# Designing a minibinder for a bacterial PIN domain nuclease

Target, a bacterial PIN domain nuclease: MANADQFYADPSALLKLYLHQPQSRAMATWRARLTGPLAVTPHGRVELINGLALAVHRGWLPEAGYRAALAALDDDFEQGRYAPADLLWRAVLKRAADFSRLHTPGLGTRSLDVLHVASALELGLKRFVTFDDRQGRLAAAAGLKVIVPAA

Starting binder: DKLEELEEEGRRLLDELRKARREKRAKGKKAIKEILKIIDRIFDVMDAIREVVEEEGLDKEERANRYGEWAQVMRWVARVEEEEEEEEEED

Computed backbone of the complex, before any changes:
Amino acid sequence: MANADQFYADPSALLKLYLHQPQSRAMATWRARLTGPLAVTPHGRVELINGLALAVHRGWLPEAGYRAALAALDDDFEQGRYAPADLLWRAVLKRAADFSRLHTPGLGTRSLDVLHVASALELGLKRFVTFDDRQGRLAAAAGLKVIVPAA
Amino acid sequence: DKLEELEEEGRRLLDELRKARREKRAKGKKAIKEILKIIDRIFDVMDAIREVVEEEGLDKEERANRYGEWAQVMRWVARVEEEEEEEEEED
């Protein structure tokens, strides 16, 4: 069983652990093979909360389910399944701007997607977990090993 | 109806999962394989429910009410390994 501390998981991939989506089986299977906490950045936590809230807005999650999912997310931090990852924001933002200049014209990556790749590099994490092909191509160009979970 | 049949099967599988987890300590690592098989069957049912719900063209409120039980069940389905690690540290 591999240690989770070598991976940076994009928040949209992590969301699949709280909200059933087509790739949730693959993500849950992948997570179950790991031990220890996954790193989660402050902006990653914001995206998880927002993704659950958007599910309510979009008609995929009722209010009670939303409150339960938020409680589960908080519990995952409290129980150590996530390790809060602090960042040197000036360094992350500079790297993200450089990646945007160099790669976004060709790849079409959005700023938050770029920020997660830059965050992974700043944390010294070598493996990047995503289901998004564009973000994966950026991560690979940045020297990260791209992991696409499979069931 | 088809959705009700799927939901009944899903609830039955969730009960099987609860039972398998309660028996995990007595059966050890063999129980982990059984639990993973039940989880896989639960995903089969959840995928089928989502497909039926999407095909029915329900409005947002109806869809959230019909699917919402299943949308958030992921919370506890992914808990396969945690209790064994905690107990091993205490021994």

All structures here are modelled, so every effect on binding is a prediction rather than a measurement.

1. What happens to binding with R50L in the binder's helix 2 and K60S in helix 3? Prediction: It likely goes down. R50 and K60 hydrogen-bond to the target's backbone at H20 and H57, respectively. Leucine only grazes H20, serine finds no lasting partner, and the binder shifts. Long, polar side chains seem better suited to reaching these backbone groups.

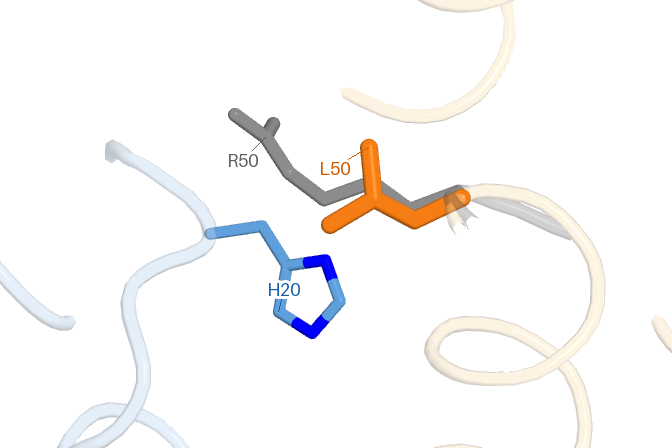
R50L beside target H20, with the old side chain gray, the new one orange and target residues blue. In every panel, a dashed line is a polar contact in that particular model; the text goes by what most predictions agree on, which may be fewer bonds.

2. Assume F43Q (helix 2) and R75W (helix 3) are introduced. Is binding predicted to drop? Prediction: Yes, sharply. Originally, F43 rests against target H20, S24, R25 and A28, while R75 touches target A72. The variant has no reliable docked structure, so losing an aromatic ring at 43 and gaining one at 75 are both suspects.

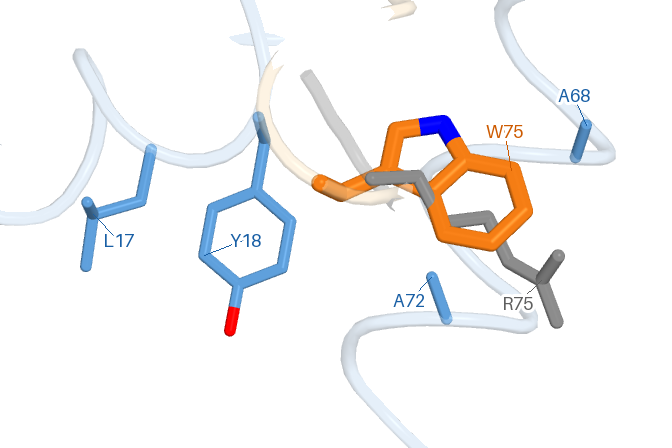
R75W with target L17, Y18, A68 and A72.

3. What verdict would you give A64K with Q72A, both in helix 3? Prediction: Highly favourable; binding goes up. K64 keeps alanine's backbone hydrogen bond to target G59 and now lies against L61 and P62, probably using its long hydrocarbon stem. Binder position 72 trades contact with target G65 for light touches on Y18, L61 and G65. Either mutation could drive the gain. This variant becomes the template, the best design so far and the basis for further mutations.

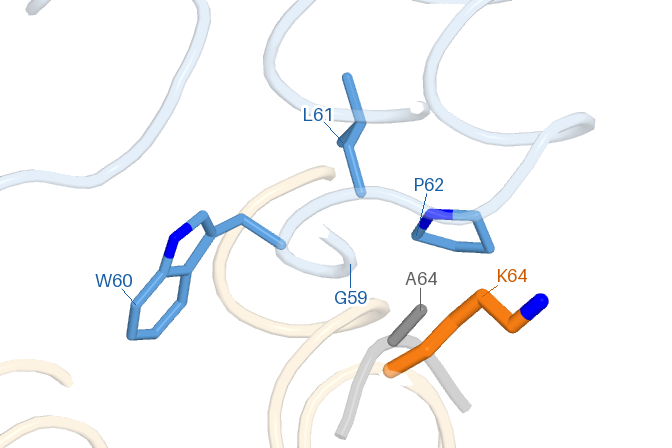
A64K with target G59, W60, L61 and P62.

4. How would you summarise the binding consequence of E54K (helix 2) with E86K (helix 3)? Prediction: Greatly reduced binding. Position 54 loses its faint contact with target W60, and the previously unengaged position 86 just brushes target Q79. The binder shifts, pulling its K60 off target R58 and G59. Such marginal sites explain little, though added positive charge may sit badly against an arginine-rich surface.

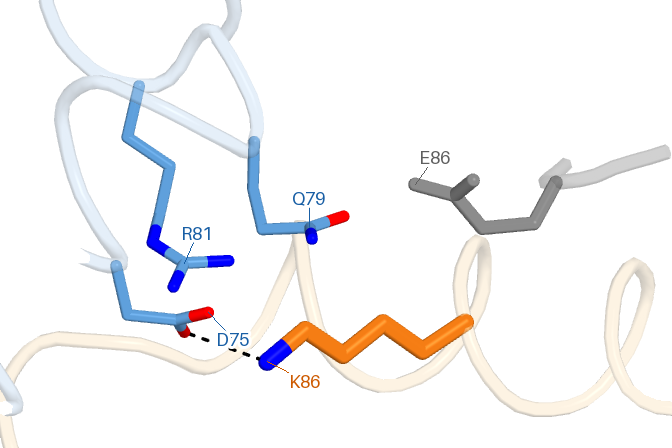
E86K with target D75, Q79 and R81.

5. What happens to binding with A72V and R75V in helix 3? Prediction: It likely falls steeply. In the template, R75 forms a salt bridge with target D76 and a backbone hydrogen bond with L17, and leans on Y18 and A72. V75 only contacts L17, while V72 presses closer to target L61 and the binder shifts. Greasy contacts apparently cannot repay the lost polar ones.

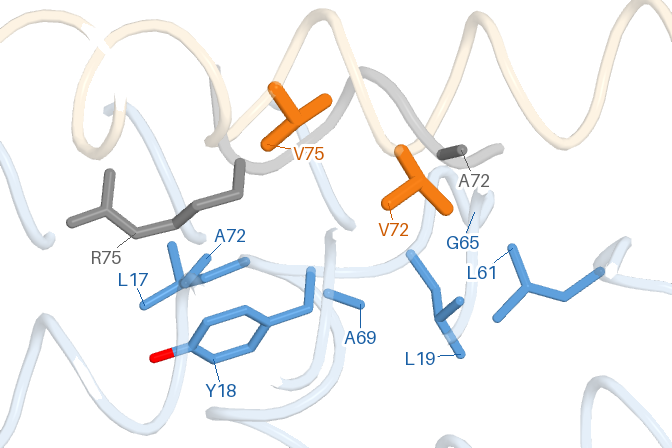
R75V and A72V near target L17, Y18, L61 and A72.

6. Assume D40L and R50Q enter helix 2. Is binding predicted to drop? Prediction: Yes, substantially. D40's salt bridge with target R25 gives way to leucine lying against R25 and A28. Glutamine keeps neither R50's hydrogen bond to the target's H20 backbone nor its contact with W60. The binder docks differently, plausibly because both polar attachments are gone.

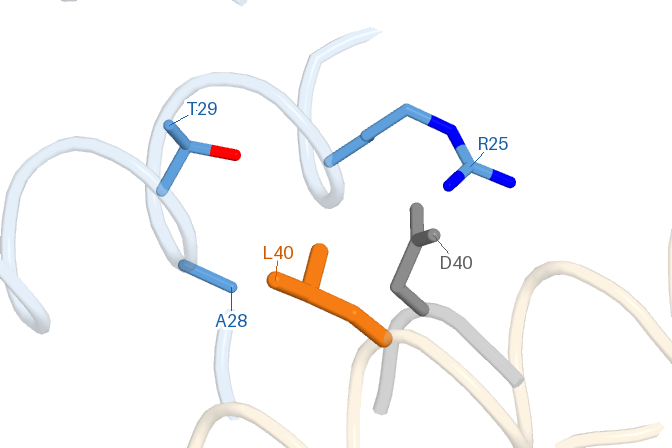
D40L with target R25, A28 and T29.

7. What verdict would you give R63W with G68V in helix 3? Prediction: Very unfavourable; binding goes down. R63 hydrogen-bonds to the backbone of target R58 and lies along W60, while G68 skims W60, L61 and P62. No trustworthy complex emerges. Tryptophan may be unable to replace that bond, or valine may crowd the loop.

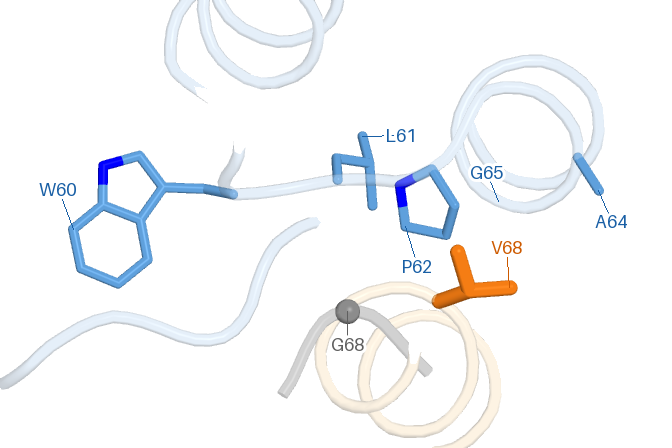
G68V, placed in the template's pose, near target W60, L61 and P62.

8. How would you summarise the binding consequence of F43E with D47K in helix 2? Prediction: Much weaker binding, with no dependable docking. D47 normally hydrogen-bonds to target H20 and pairs with R25, so lysine would turn attraction into repulsion. Glutamate at 43 also puts a charge where an aromatic ring covers the target's helix. Either could be costly.

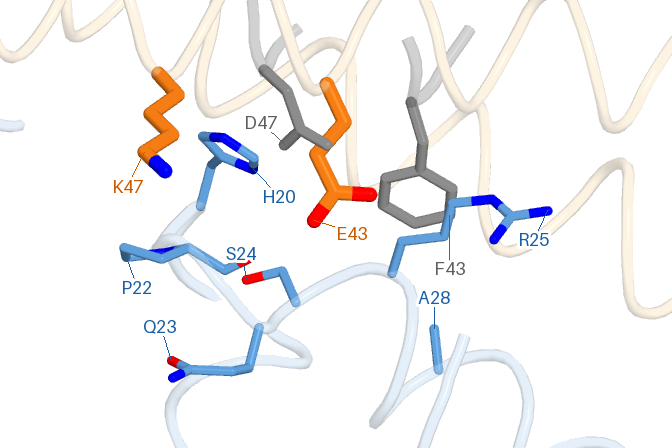
F43E and D47K near target H20, S24, R25 and A28.

9. What happens to binding with A71S and R75F in helix 3? Prediction: It likely drops a long way. S71 retains the backbone bond to target H20, adds a hydrogen bond to W60's backbone and contacts L61. But F75 hardly reaches target L17, the D76 salt bridge disappears, and the binder shifts. Arginine's loss seems the likelier cause.

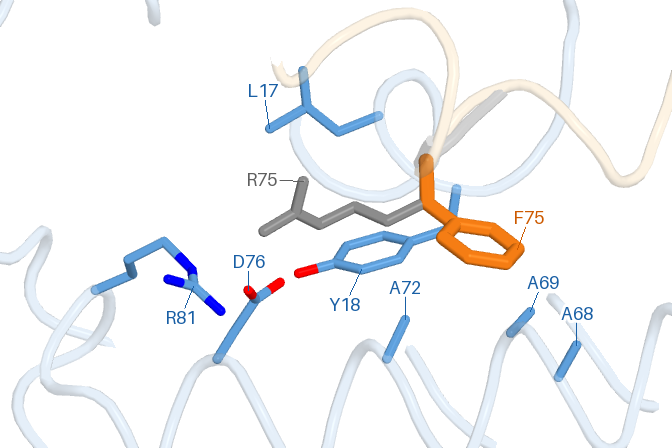
R75F near target L17, Y18, A72 and D76.

10. Assume D47N (helix 2) and G68M (helix 3) are introduced. Is binding predicted to drop? Prediction: Yes, heavily. Asparagine preserves the hydrogen bond to target H20 but, being neutral, loses the R25 salt bridge. Methionine fills out glycine's slight contacts with target W60, L61 and P62, yet the binder shifts and its R50 leaves W60. Lost charge and added bulk may both contribute.

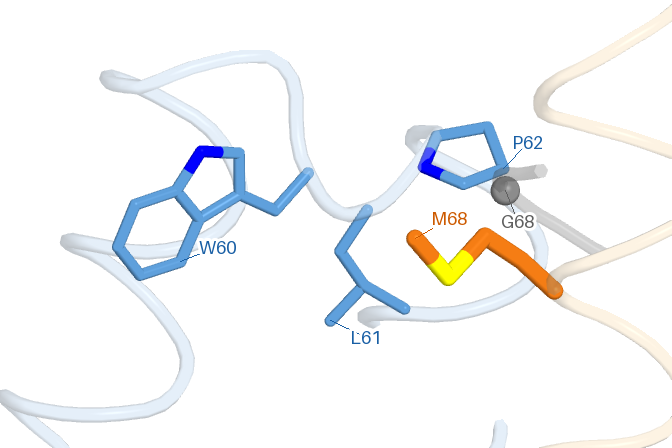
G68M with target W60, L61 and P62.

11. What verdict would you give D40L (helix 2) with R75A (helix 3)? Prediction: Strongly unfavourable; binding goes down. L40 again lies against target R25 and A28, and A75 holds no stable contact. The salt bridges from these positions to target R25 and D76 vanish, which may explain why the binder settles in another orientation.

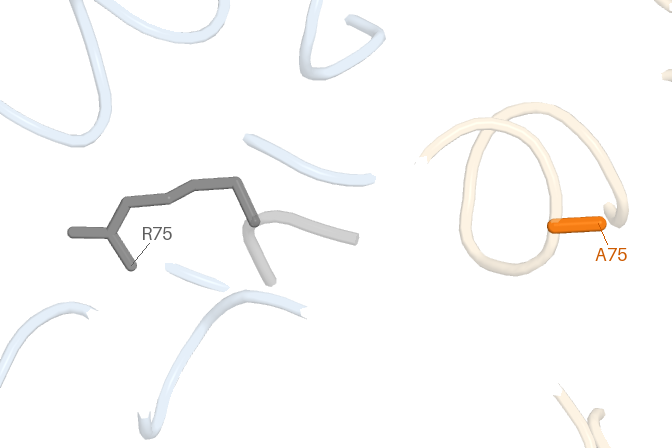
R75A, with no target residue close enough to draw.

12. How would you summarise the binding consequence of E81K with E84V in helix 3? Prediction: Enhanced binding. Neither glutamate engages the target consistently, nor does V84, but K81 stretches across target A28, T29 and A32. Its stem plausibly suits these small helical residues, though the mutations are not tested separately. The gain comes despite binder D40 losing its salt bridge and F43 losing target H20 and S24. This variant becomes the template.

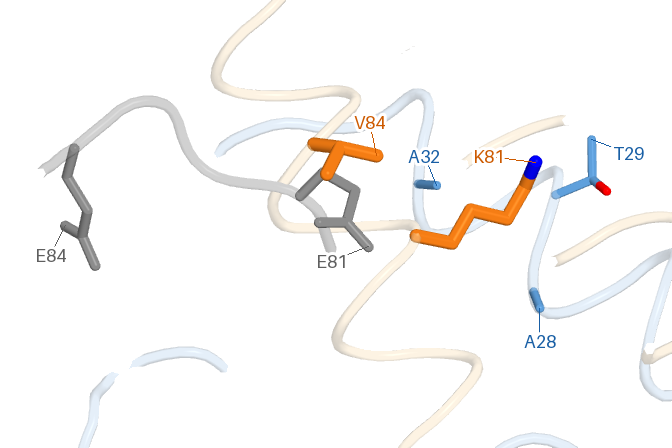
E81K and E84V with target A28, T29 and A32.

13. What happens to binding with R50P and E54A in helix 2? Prediction: It likely goes far down. Both positions lose touch with target W60, and proline contacts H20 and P22 instead. The binder shifts, breaking its D44 salt bridge to target R25 and its D47 hydrogen bond to H20. Proline lacks a backbone NH and may distort the helix.

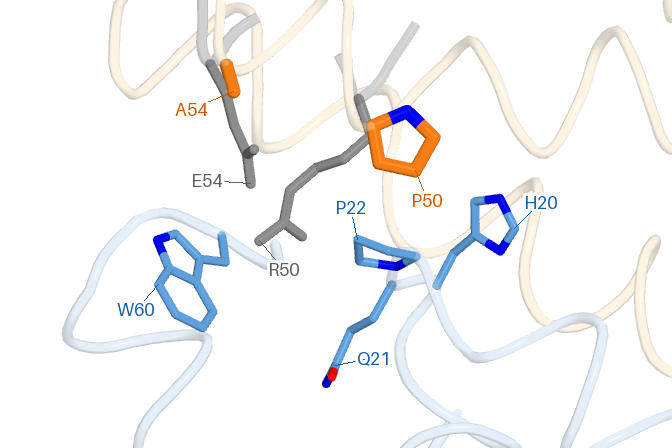
R50P and E54A with target H20, Q21, P22 and W60.

14. Assume G68M and R75W enter helix 3. Is binding predicted to drop? Prediction: Yes, severely, and the docking becomes uncertain. Methionine adds bulk where glycine skims target W60 and P62, and tryptophan cannot supply arginine's charge to target D76. Both explanations fit the earlier variants at these positions.

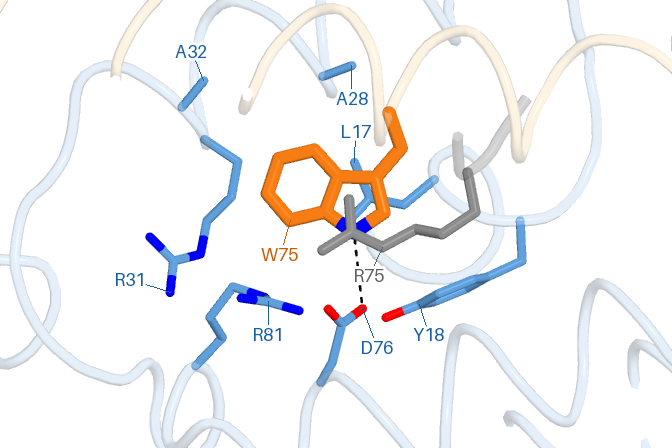
R75W near target L17, Y18, D76 and R81.

15. What verdict would you give L58I, in a binder loop, with W70F in helix 3? Prediction: Neutral; binding is about flat. Neither leucine nor isoleucine engages the target, and phenylalanine gives up only a glancing touch on target H20. Binder D40 regains its salt bridge without evident benefit. These conservative, peripheral changes seem tolerated, but the template stays.

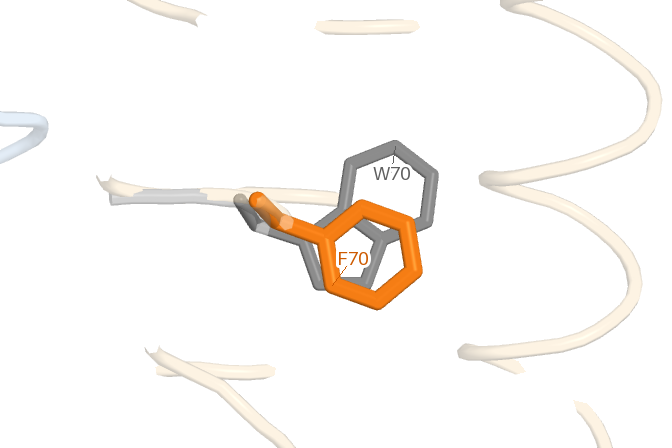
W70F, with no target residue near enough to show.

16. How would you summarise the binding consequence of K60A with R75E in helix 3? Prediction: Greatly reduced binding, with no credible bound arrangement. Alanine removes the chain that lies against target R58 and G59. Glutamate brings a negative charge toward target D76, probably replacing a salt bridge with repulsion.

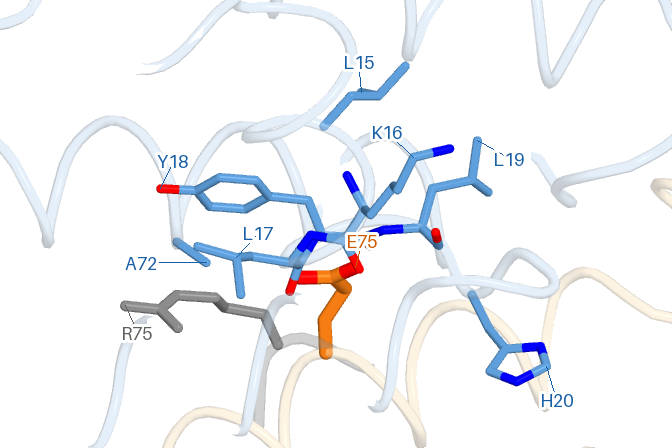
R75E, placed in the template's pose, near target L17, Y18 and A72.

The best design is variant 12, which carries A64K, Q72A, E81K and E84V. It is predicted to bind far better than the starting binder, through a confidently modelled interface.

Final binder: DKLEELEEEGRRLLDELRKARREKRAKGKKAIKEILKIIDRIFDVMDAIREVVEEEGLDKEERKNRYGEWAAVMRWVARVKEEVEEEEEED

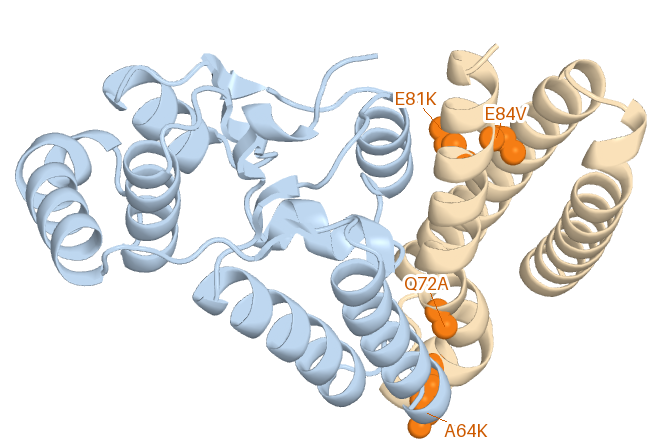
The final complex, with the target pale blue, the binder pale orange and mutated side chains as orange spheres.

What, then, does this target want? On the binder's helix 2, the predictions favour acidic D44 and D47 facing target R25, aromatic F43 against R25 and A28, and long R50 beside W60. Binder M46, Y67 and M74, untested here, offer hydrophobic surfaces around target H20.

On helix 3, they favour long, basic side chains: K60, R63 and K64 along the target's R58–P62 loop, R75 reaching target D76, and K81 across target A28, T29 and A32. Small residues appear to suit binder positions 68 and 72.

The predictions argue against replacing R50 or R75, removing the negative charge at 47, or enlarging G68. Because mutations come in pairs, each preference is an inference, but new contacts repeatedly fail to compensate when established polar ones are lost.